The target was large ribosomal subunit protein uL24.

Target sequence: MSRIKTHVKAGDQVEVIAGNHRGKKGKVLSVDAKKNQVVVEGVRVMKKTVRRSEENPEGGILDKDGPIHLSNVKKVG

Starting minibinder sequence: PPPIFQRLAELLSPEEIQEFDDMVDTNGPYPHDSPEFQAMMQRRGGLSEEEERELRRVLASPERRQELLEVLERRARQ

Structure prediction before any mutation:
């Protein structure tokens, strides 16, 4: 098992320094070191429209935090 | 600013500039390697090998990356 080192980890507070979300801040929810991506709470929020289906009888619009590239964030502090 | 800034500002439409911004969100230094970006560039005759190397250098630096995006976004509002 290799130790993959990233400059942020889950639970860290980060600021987005590049891209469409520059200037936003949030807590890291997860890190995908293989893809060099990070999910930051409240930063890249995507709307997911769910029609009524077998899996979701009610349907609706769900908010989901999407990934951004690790190089677009820095640790706050 | 690096010469690649003006080159991309000349090549990309406002719609394509928005697509480029979206690619940077998830690909960081590598949006030029994305199939969507490559298709966009092929429609316009592509970048030279030297231009692609310069773009990679720019995108590897978060500060330069953001400078490029601001230049492109400013042009798109024109």
């Amino acid at each position: 098992m290799s130790r993959i080192k990233t400059h942020v980890k889950a639970g860290d507070q980060v600021e987005v320094i590049a891209g469409n979300h520059r200037g936003k801040k949030g807590k890291v929810l997860s890190v995908d070191a293989k893809k060099n991506q990070v999910v930051v709470e409240g930063v890249r929020v995507m709307k997911k429209t769910v029609r009524r289906s077998e899996e979701n009888p009610e349907g609706g619009i769900l908010d989901k935090d999407g990934p951004i590239h690790l190089s677009n964030v820095k640790k706050v502090g | 600013p690096p010469p690649i800034f003006q080159r991309l500002a000349e090549l990309l439409s406002p719609e394509e500039i928005q697509e480029f911004d979206d690619m940077v969100d998830t690909n960081g230094p590598y949006p030029h390697d994305s199939p969507e970006f490559q298709a966009m560039m092929q429609r316009r005759g592509g970048l030279s090998e030297e231009e692609e190397r310069e773009l990679r250098r720019v995108l590897a630096s978060p500060e330069r990356r953001q400078e490029l995006l601001e230049v492109l976004e400013r042009r798109a509002r024109q």

All structures and outcomes described here were predicted by computation, and none was measured in an experiment.

## Mutant R65K

In the starting design, which served as the first parent, Arg65 in binder helix 5 hydrogen-bonded to target Ser71 and Asn72. Its replacement by lysine was predicted to weaken binding, and the parent was kept. The mutant could not be placed reliably on the target. Since lysine preserves the positive charge, the site probably depended on the reach of arginine or its ability to donate hydrogen bonds in several directions.

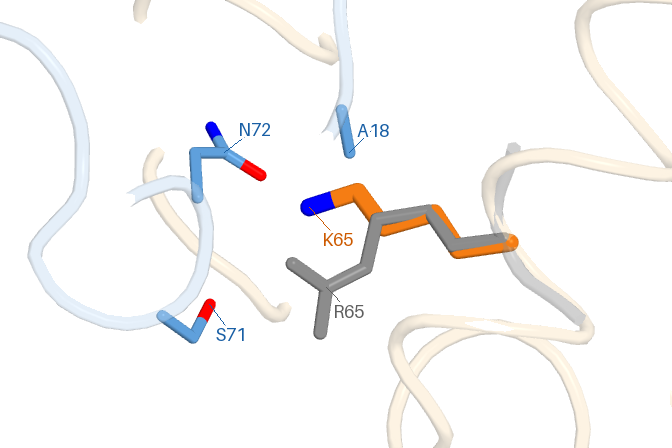
R65K laid onto the parent's pose, with the old side chain in gray, the new one in orange, and target Ala18, Ser71 and Asn72 in blue. Only one of the repeated predictions is pictured each time, with dashes for its possible hydrogen bonds; the text follows the consensus of the predictions, so the two can differ.

## Mutant N27M/E49P/E70D

Binder Asn27 grazed target His69, Glu49 in helix 4 had no stable contact, and Glu70 in helix 5 formed a salt bridge with target Arg22. With N27M/E49P/E70D, the modelled grip on the target tightened, and this mutant became the parent. Met27 still only grazed His69, Pro49 gained no partner, and the shorter Asp70 scarcely reached Arg22. The salt bridge thus appeared dispensable, but the contacts did not explain the gain.

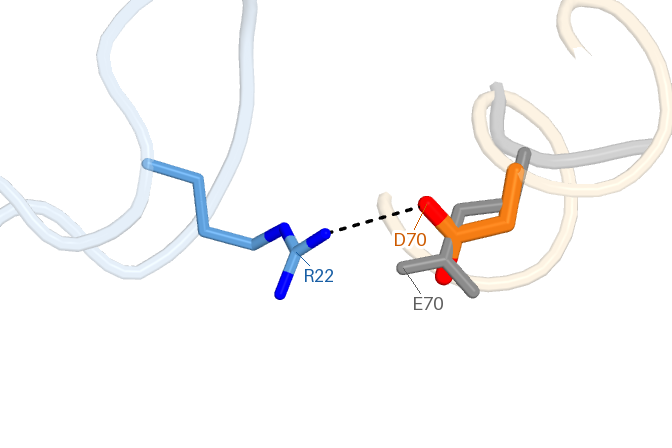
E70D beside target Arg22.

## Mutant V24Q/D25H

In binder helix 2, the backbones of Val24 and Asp25 hydrogen-bonded to target Asn72. Asp25 also lay against target Asn20, hydrogen-bonded to its side chain and backbone, and shared a main-chain hydrogen bond with target His69. Predicted affinity following V24Q/D25H fell far below that of the parent, which was retained. No dependable binding mode emerged. A bulkier, largely neutral histidine may have been unable to replace the carboxylate at Asn20, although V24Q could also have contributed.

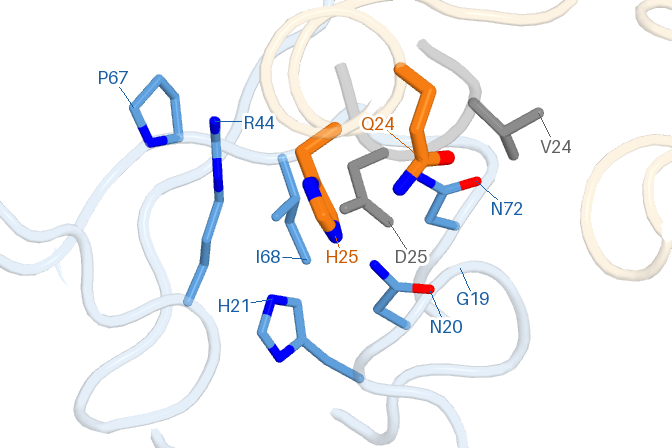
V24Q/D25H among target residues including Asn20, His21 and Asn72.

## Mutant D25H/P62Y/Q66E

Here the mutation of Asp25, the partner of target Asn20, was joined by two in helix 5. Binder Pro62 rested on target Ile17, while Gln66 lay against target Ala18 and Arg22 and hydrogen-bonded to the Gly19 backbone. The combination was predicted to weaken binding greatly and was discarded. Its position on the target was uncertain. Both contacting helices had been altered, so the loss could not be assigned to one mutation.

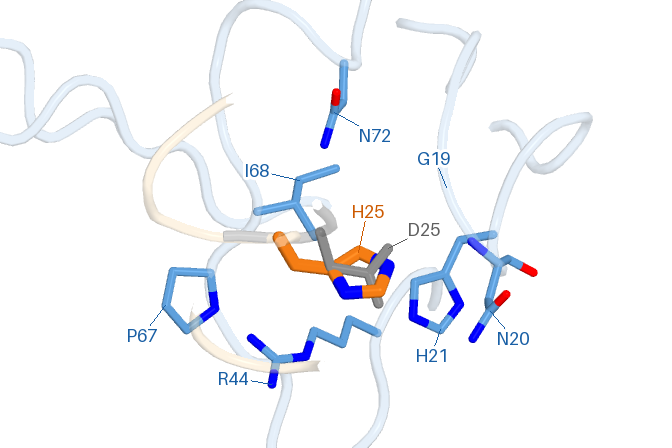
D25H with nearby target residues, including Asn20, Arg44 and Ile68.

## Mutant T26L/R65A

Binder Thr26 made a backbone hydrogen bond to target Gln37, and Arg65 bridged target Ser71 and Asn72. The computed grip of T26L/R65A loosened sharply, leaving the parent in place. No trustworthy complex was obtained. Alanine cannot supply the side-chain hydrogen bonds of arginine, a plausible cause given the R65K result, but the effect of Leu26 was not separated.

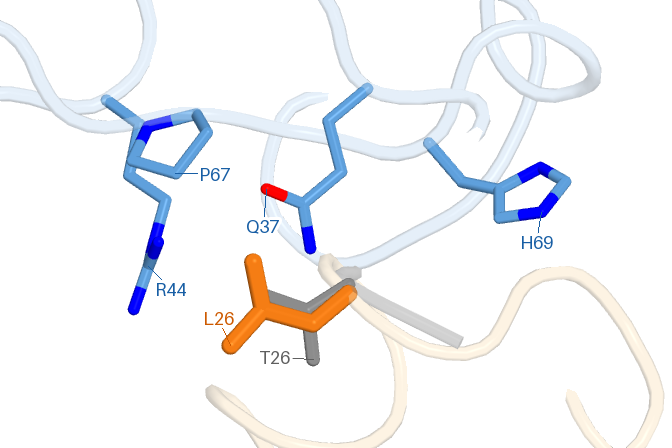
T26L with target Gln37, Arg44, Pro67 and His69.

## Mutant D21T

Asp21, in binder helix 2, made only glancing contact with target Asn20. Predicted affinity increased following D21T, and the mutation was carried forward. Thr21 settled against both Gly19 and Asn20 of the target. Glycine leaves the backbone of this loop exposed, and the branched, methyl-bearing threonine probably covered that surface better than a charged group that prefers to remain hydrated.

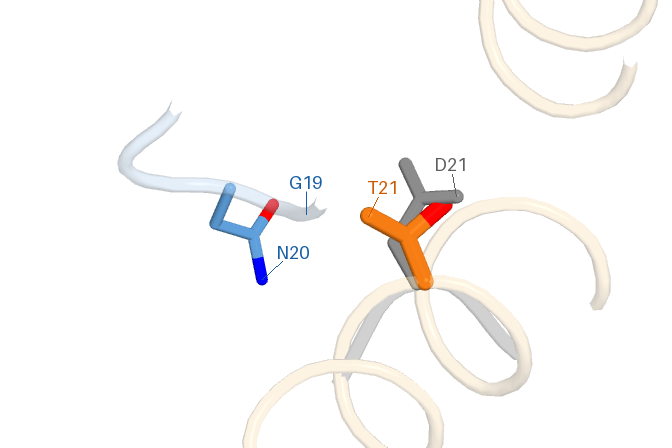
D21T beside target Gly19 and Asn20.

## Mutant P1Q/Q18E/P62A

Binder Pro1 had no lasting contact, Gln18 in helix 2 hydrogen-bonded to target Asn20, and Pro62 rested on target Ile17. P1Q/Q18E/P62A was predicted to leave binding about unchanged and was not adopted. Glu18 lost the hydrogen bond, whereas Ala62 still met Ile17. The bond from Gln18 therefore seemed to matter little, unless another mutation offset its loss.

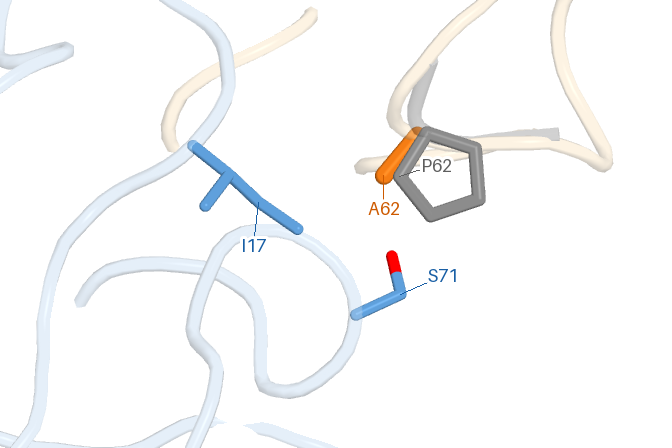
P62A with target Ile17 and Ser71.

## Mutant P62A

This mutation alone replaced the binder's proline ring, which lay against target Ile17, with the methyl side chain of alanine. The modelled grip neither tightened nor loosened appreciably, and Pro62 was kept. Ala62 again contacted Ile17, suggesting that a small nonpolar surface was sufficient and that the ring itself was not required.

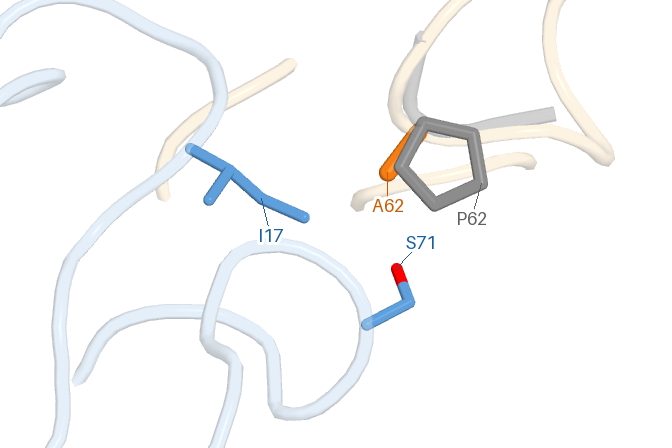
The single mutation P62A beside target Ile17 and Ser71.

## Mutant D25A/T26I/P29S

Binder Asp25 hydrogen-bonded to target Asn20, His69 and Asn72, and Thr26 to target Gln37, while Pro29 in the following loop leaned on His69. Computed affinity dropped steeply following D25A/T26I/P29S, and the parent stood. The mutant had no well-defined placement. Removing the carboxylate and the proline ring may have cost both polar and packing contacts, though the share of each mutation was unknown.

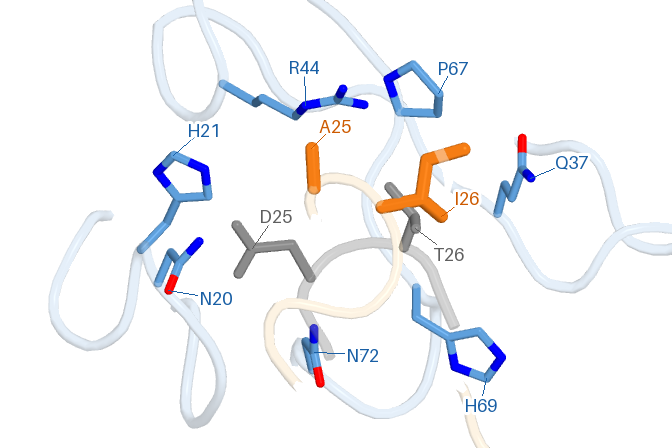
D25A/T26I among target residues including Asn20, Gln37 and His69.

## Mutant Q66D

Binder Gln66 extended from helix 5 to target Ala18, Arg22 and the backbone of Gly19. Q66D was predicted to weaken binding severely and was not kept. The new contacts could not be modelled with confidence. Aspartate is one methylene shorter and has no side-chain hydrogen-bond donor, so it probably could not engage the loop as glutamine had. Any attraction to the positively charged Arg22 apparently did not compensate.

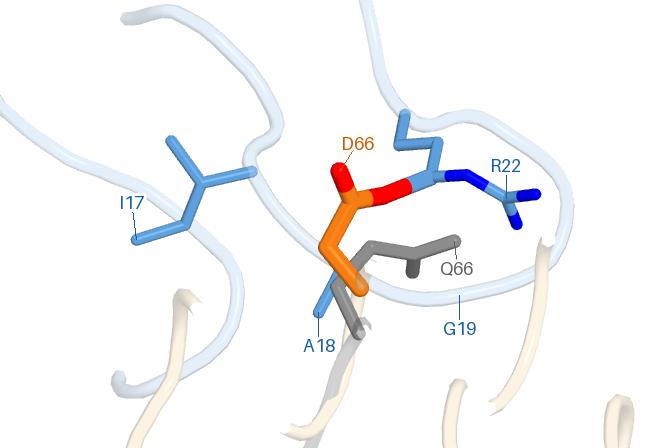
Q66D with target Ile17, Ala18, Gly19 and Arg22.

## Mutant M27Y/G28H

At the end of binder helix 2, Met27 brushed target His69, and the adjoining loop residue Gly28 lightly touched target His69, Ser71 and Asn72. The predicted grip of M27Y/G28H loosened greatly, so the parent was retained. No reliable arrangement of the complex was found. The aromatic rings may have crowded the target, or the turn may have needed the flexibility of glycine.

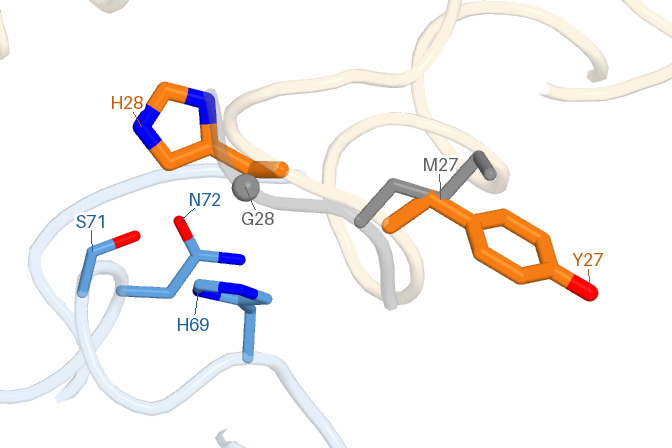
M27Y/G28H beside target His69, Ser71 and Asn72.

## Mutant P3Q/T21D/R53E

Binder Thr21 covered target Gly19 and Asn20, whereas Pro3 in helix 1 and Arg53 in helix 4 had no persistent contacts. Relative to the parent, predicted affinity decreased following P3Q/T21D/R53E, and the mutant was set aside. Asp21 only skimmed Asn20, binder Gln18 lost its hydrogen bond to that residue, and Gln3 and Glu53 found no partners. Reversal of the earlier D21T gain was the likeliest cause.

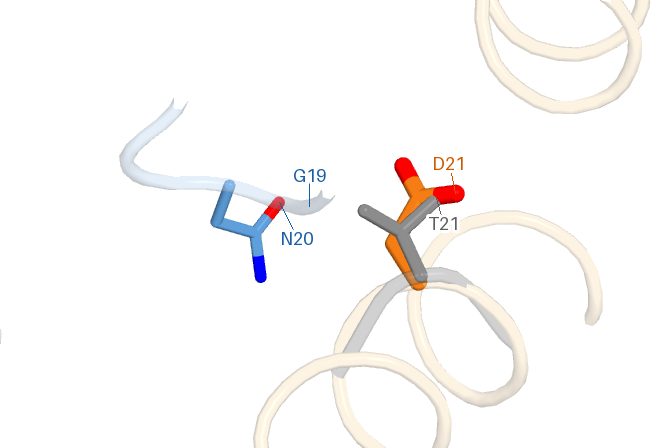
T21D beside target Gly19 and Asn20.

## Mutant T21Y/D25Y/P29N

Tyrosines replaced binder Thr21 and Asp25, both of which engaged target Asn20, and asparagine replaced Pro29, which leaned on target His69. Together these mutations were predicted to make binding much weaker, and none was retained. The binding mode was unresolved. Two large rings one helical turn apart may not have fitted against the target loop, and the loss of proline may have added to the cost.

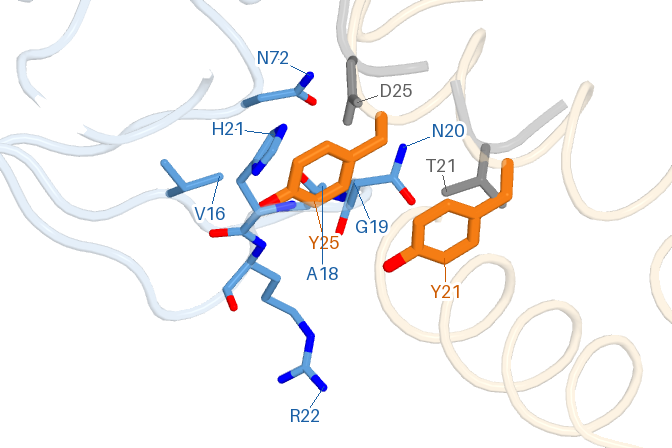
T21Y/D25Y laid onto the parent's pose, with target residues including Gly19, Asn20 and His21.

## Mutant E10Q/H32V/R53A

Binder Glu10 in helix 1, His32 in a loop and Arg53 in helix 4 all lacked stable contact with the target. The computed grip of E10Q/H32V/R53A tightened, and it became the parent. None of the new residues engaged the target either, so the contacts offered no explanation. An indirect effect on the binder's fold was possible.

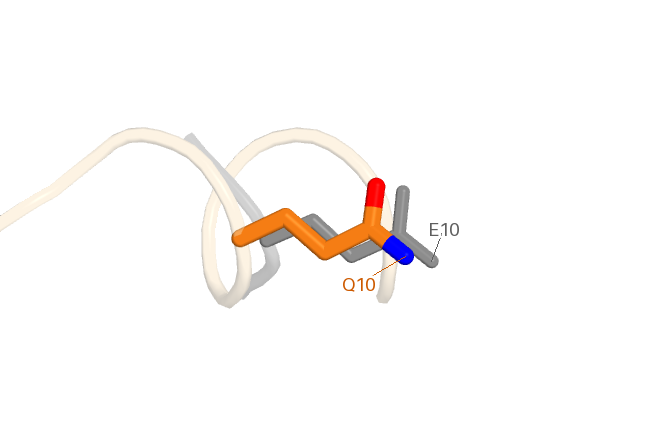
E10Q, with no target residue close enough to be drawn.

## Mutant T21S/D25L/Q66F

Binder Thr21, Asp25 and Gln66 together held the target loop running from Ala18 to Arg22. Modelled affinity fell sharply following T21S/D25L/Q66F, and the parent was kept. Ser21 only grazed Gly19 and Asn20, and Phe66 retained just the contact with Arg22. Leu25 kept the backbone hydrogen bonds to target His69 and Asn72 but left Asn20 to lie against target His21, Arg44 and Ile68. Binder Asp22 also exchanged its hydrogen bond to Asn20 for a salt bridge with Arg44. These new contacts apparently could not replace those lost around Gly19 and Asn20.

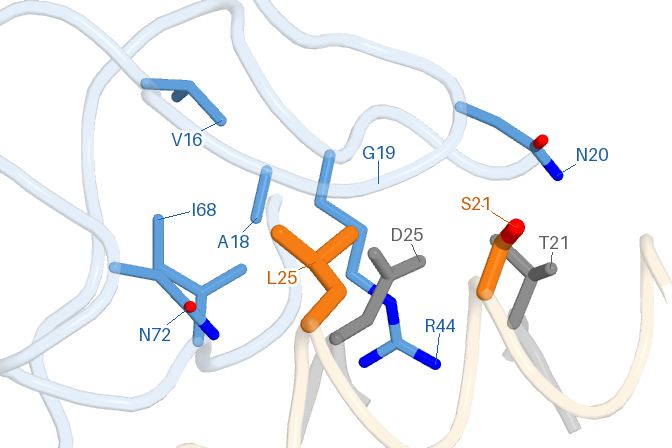
T21S/D25L among target residues including Gly19, Asn20, Arg44 and Ile68.

## Mutant T21D

Binder Thr21, which lay against target Gly19 and Asn20, was returned to aspartate with no other mutation. This was predicted to weaken binding greatly, and threonine stayed. Asp21 again made only marginal contact with Asn20. The isolated reversal supported the inference that a compact, uncharged side chain with a packing surface suited this loop better than a carboxylate.

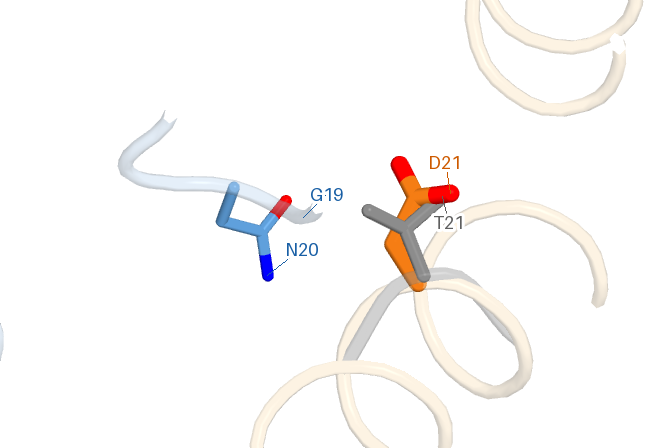
The single mutation T21D with target Gly19 and Asn20.

## Mutant P1Q/R64T

Neither Pro1 at the binder's amino terminus nor Arg64 in helix 5 contacted the target consistently. With P1Q/R64T the predicted grip tightened, and both mutations were carried forward. Gln1 and Thr64 formed no lasting contacts that would explain the gain. P1Q had appeared earlier in a neutral mutant, which hinted at a role for R64T, but neither was tested alone.

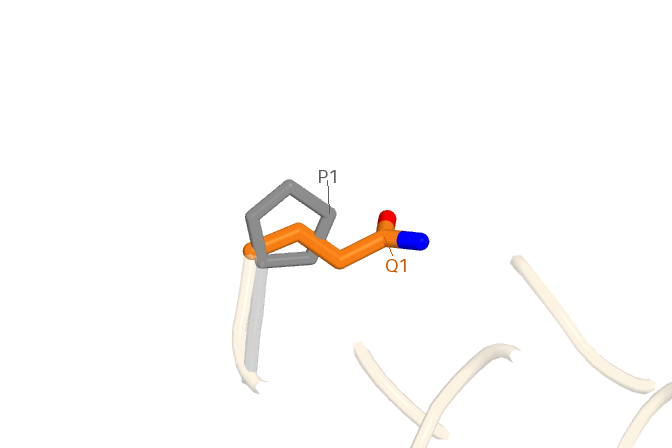
P1Q, with no target residue near enough to be shown.

## Mutant D22H/V24L/Q66Y

Binder Asp22 hydrogen-bonded to target Asn20, the Val24 backbone bonded to target Asn72, and Gln66 engaged target Ala18, Gly19 and Arg22. Computed affinity following D22H/V24L/Q66Y was far below that of the parent, which was retained. The mutant could not be positioned with any certainty. The loss agreed with the other replacements of Gln66, although the helix 2 mutations may have shared responsibility.

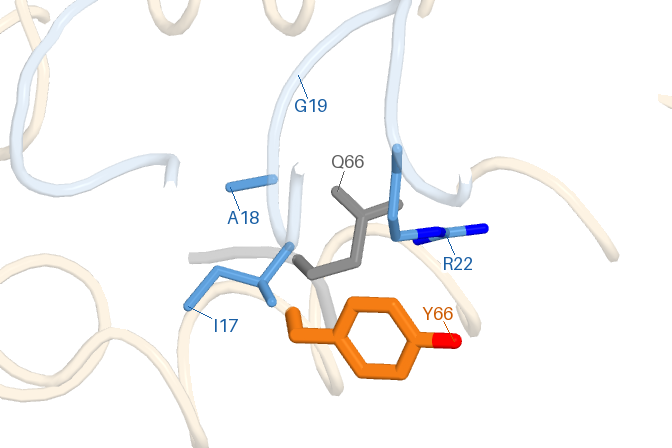
Q66Y with target Ile17, Ala18, Gly19 and Arg22.

## The resulting design and the target's preferences

The best design overall was the parent established by P1Q/R64T. It differed from the start by P1Q/E10Q/D21T/N27M/H32V/E49P/R53A/R64T/E70D and was predicted to bind far better, through a confidently modelled interface.

Final sequence: QPPIFQRLAQLLSPEEIQEFTDMVDTMGPYPVDSPEFQAMMQRRGGLSPEEEAELRRVLASPETRQELLDVLERRARQ

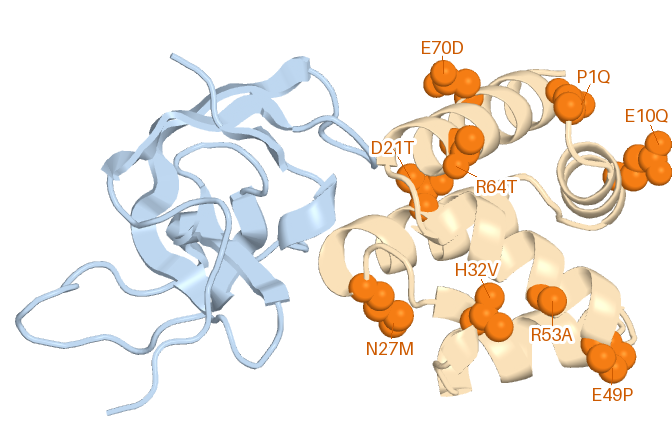
The final complex, with the target in pale blue, the binder in pale orange and the side chains that differ from the start as orange spheres.

The predictions favored a binder that used helices 2 and 5 to hold the target's Ile17 to Arg22 loop together with His69, Ser71 and Asn72. Single mutations gave the clearest evidence at three binder positions: a compact threonine at 21 against Gly19 and Asn20, arginine at 65 to bond with Ser71 and Asn72, and glutamine at 66 to reach the Gly19 backbone. In the final complex, Arg65 also lay against target Ala18. Aspartate was favored at binder position 25, where it joined Gln18 and Asp22 in bonding to target Asn20. Every mutant lacking it fared far worse, although each carried other mutations too.

Binder Val24 and Thr26 added backbone hydrogen bonds, and Pro29 rested on target His69, but their side-chain requirements were not isolated. Position 62 accepted either proline or alanine against target Ile17, and the salt bridge from binder Glu70 appeared unnecessary. The predictions disfavored aspartate at 21 or 66, lysine at 65, and combinations that put bulky residues at 25, 28 or 66. Overall, they favored preserving the hydrogen bonds around target Gly19, Asn20 and Asn72 while adding modest packing beside them.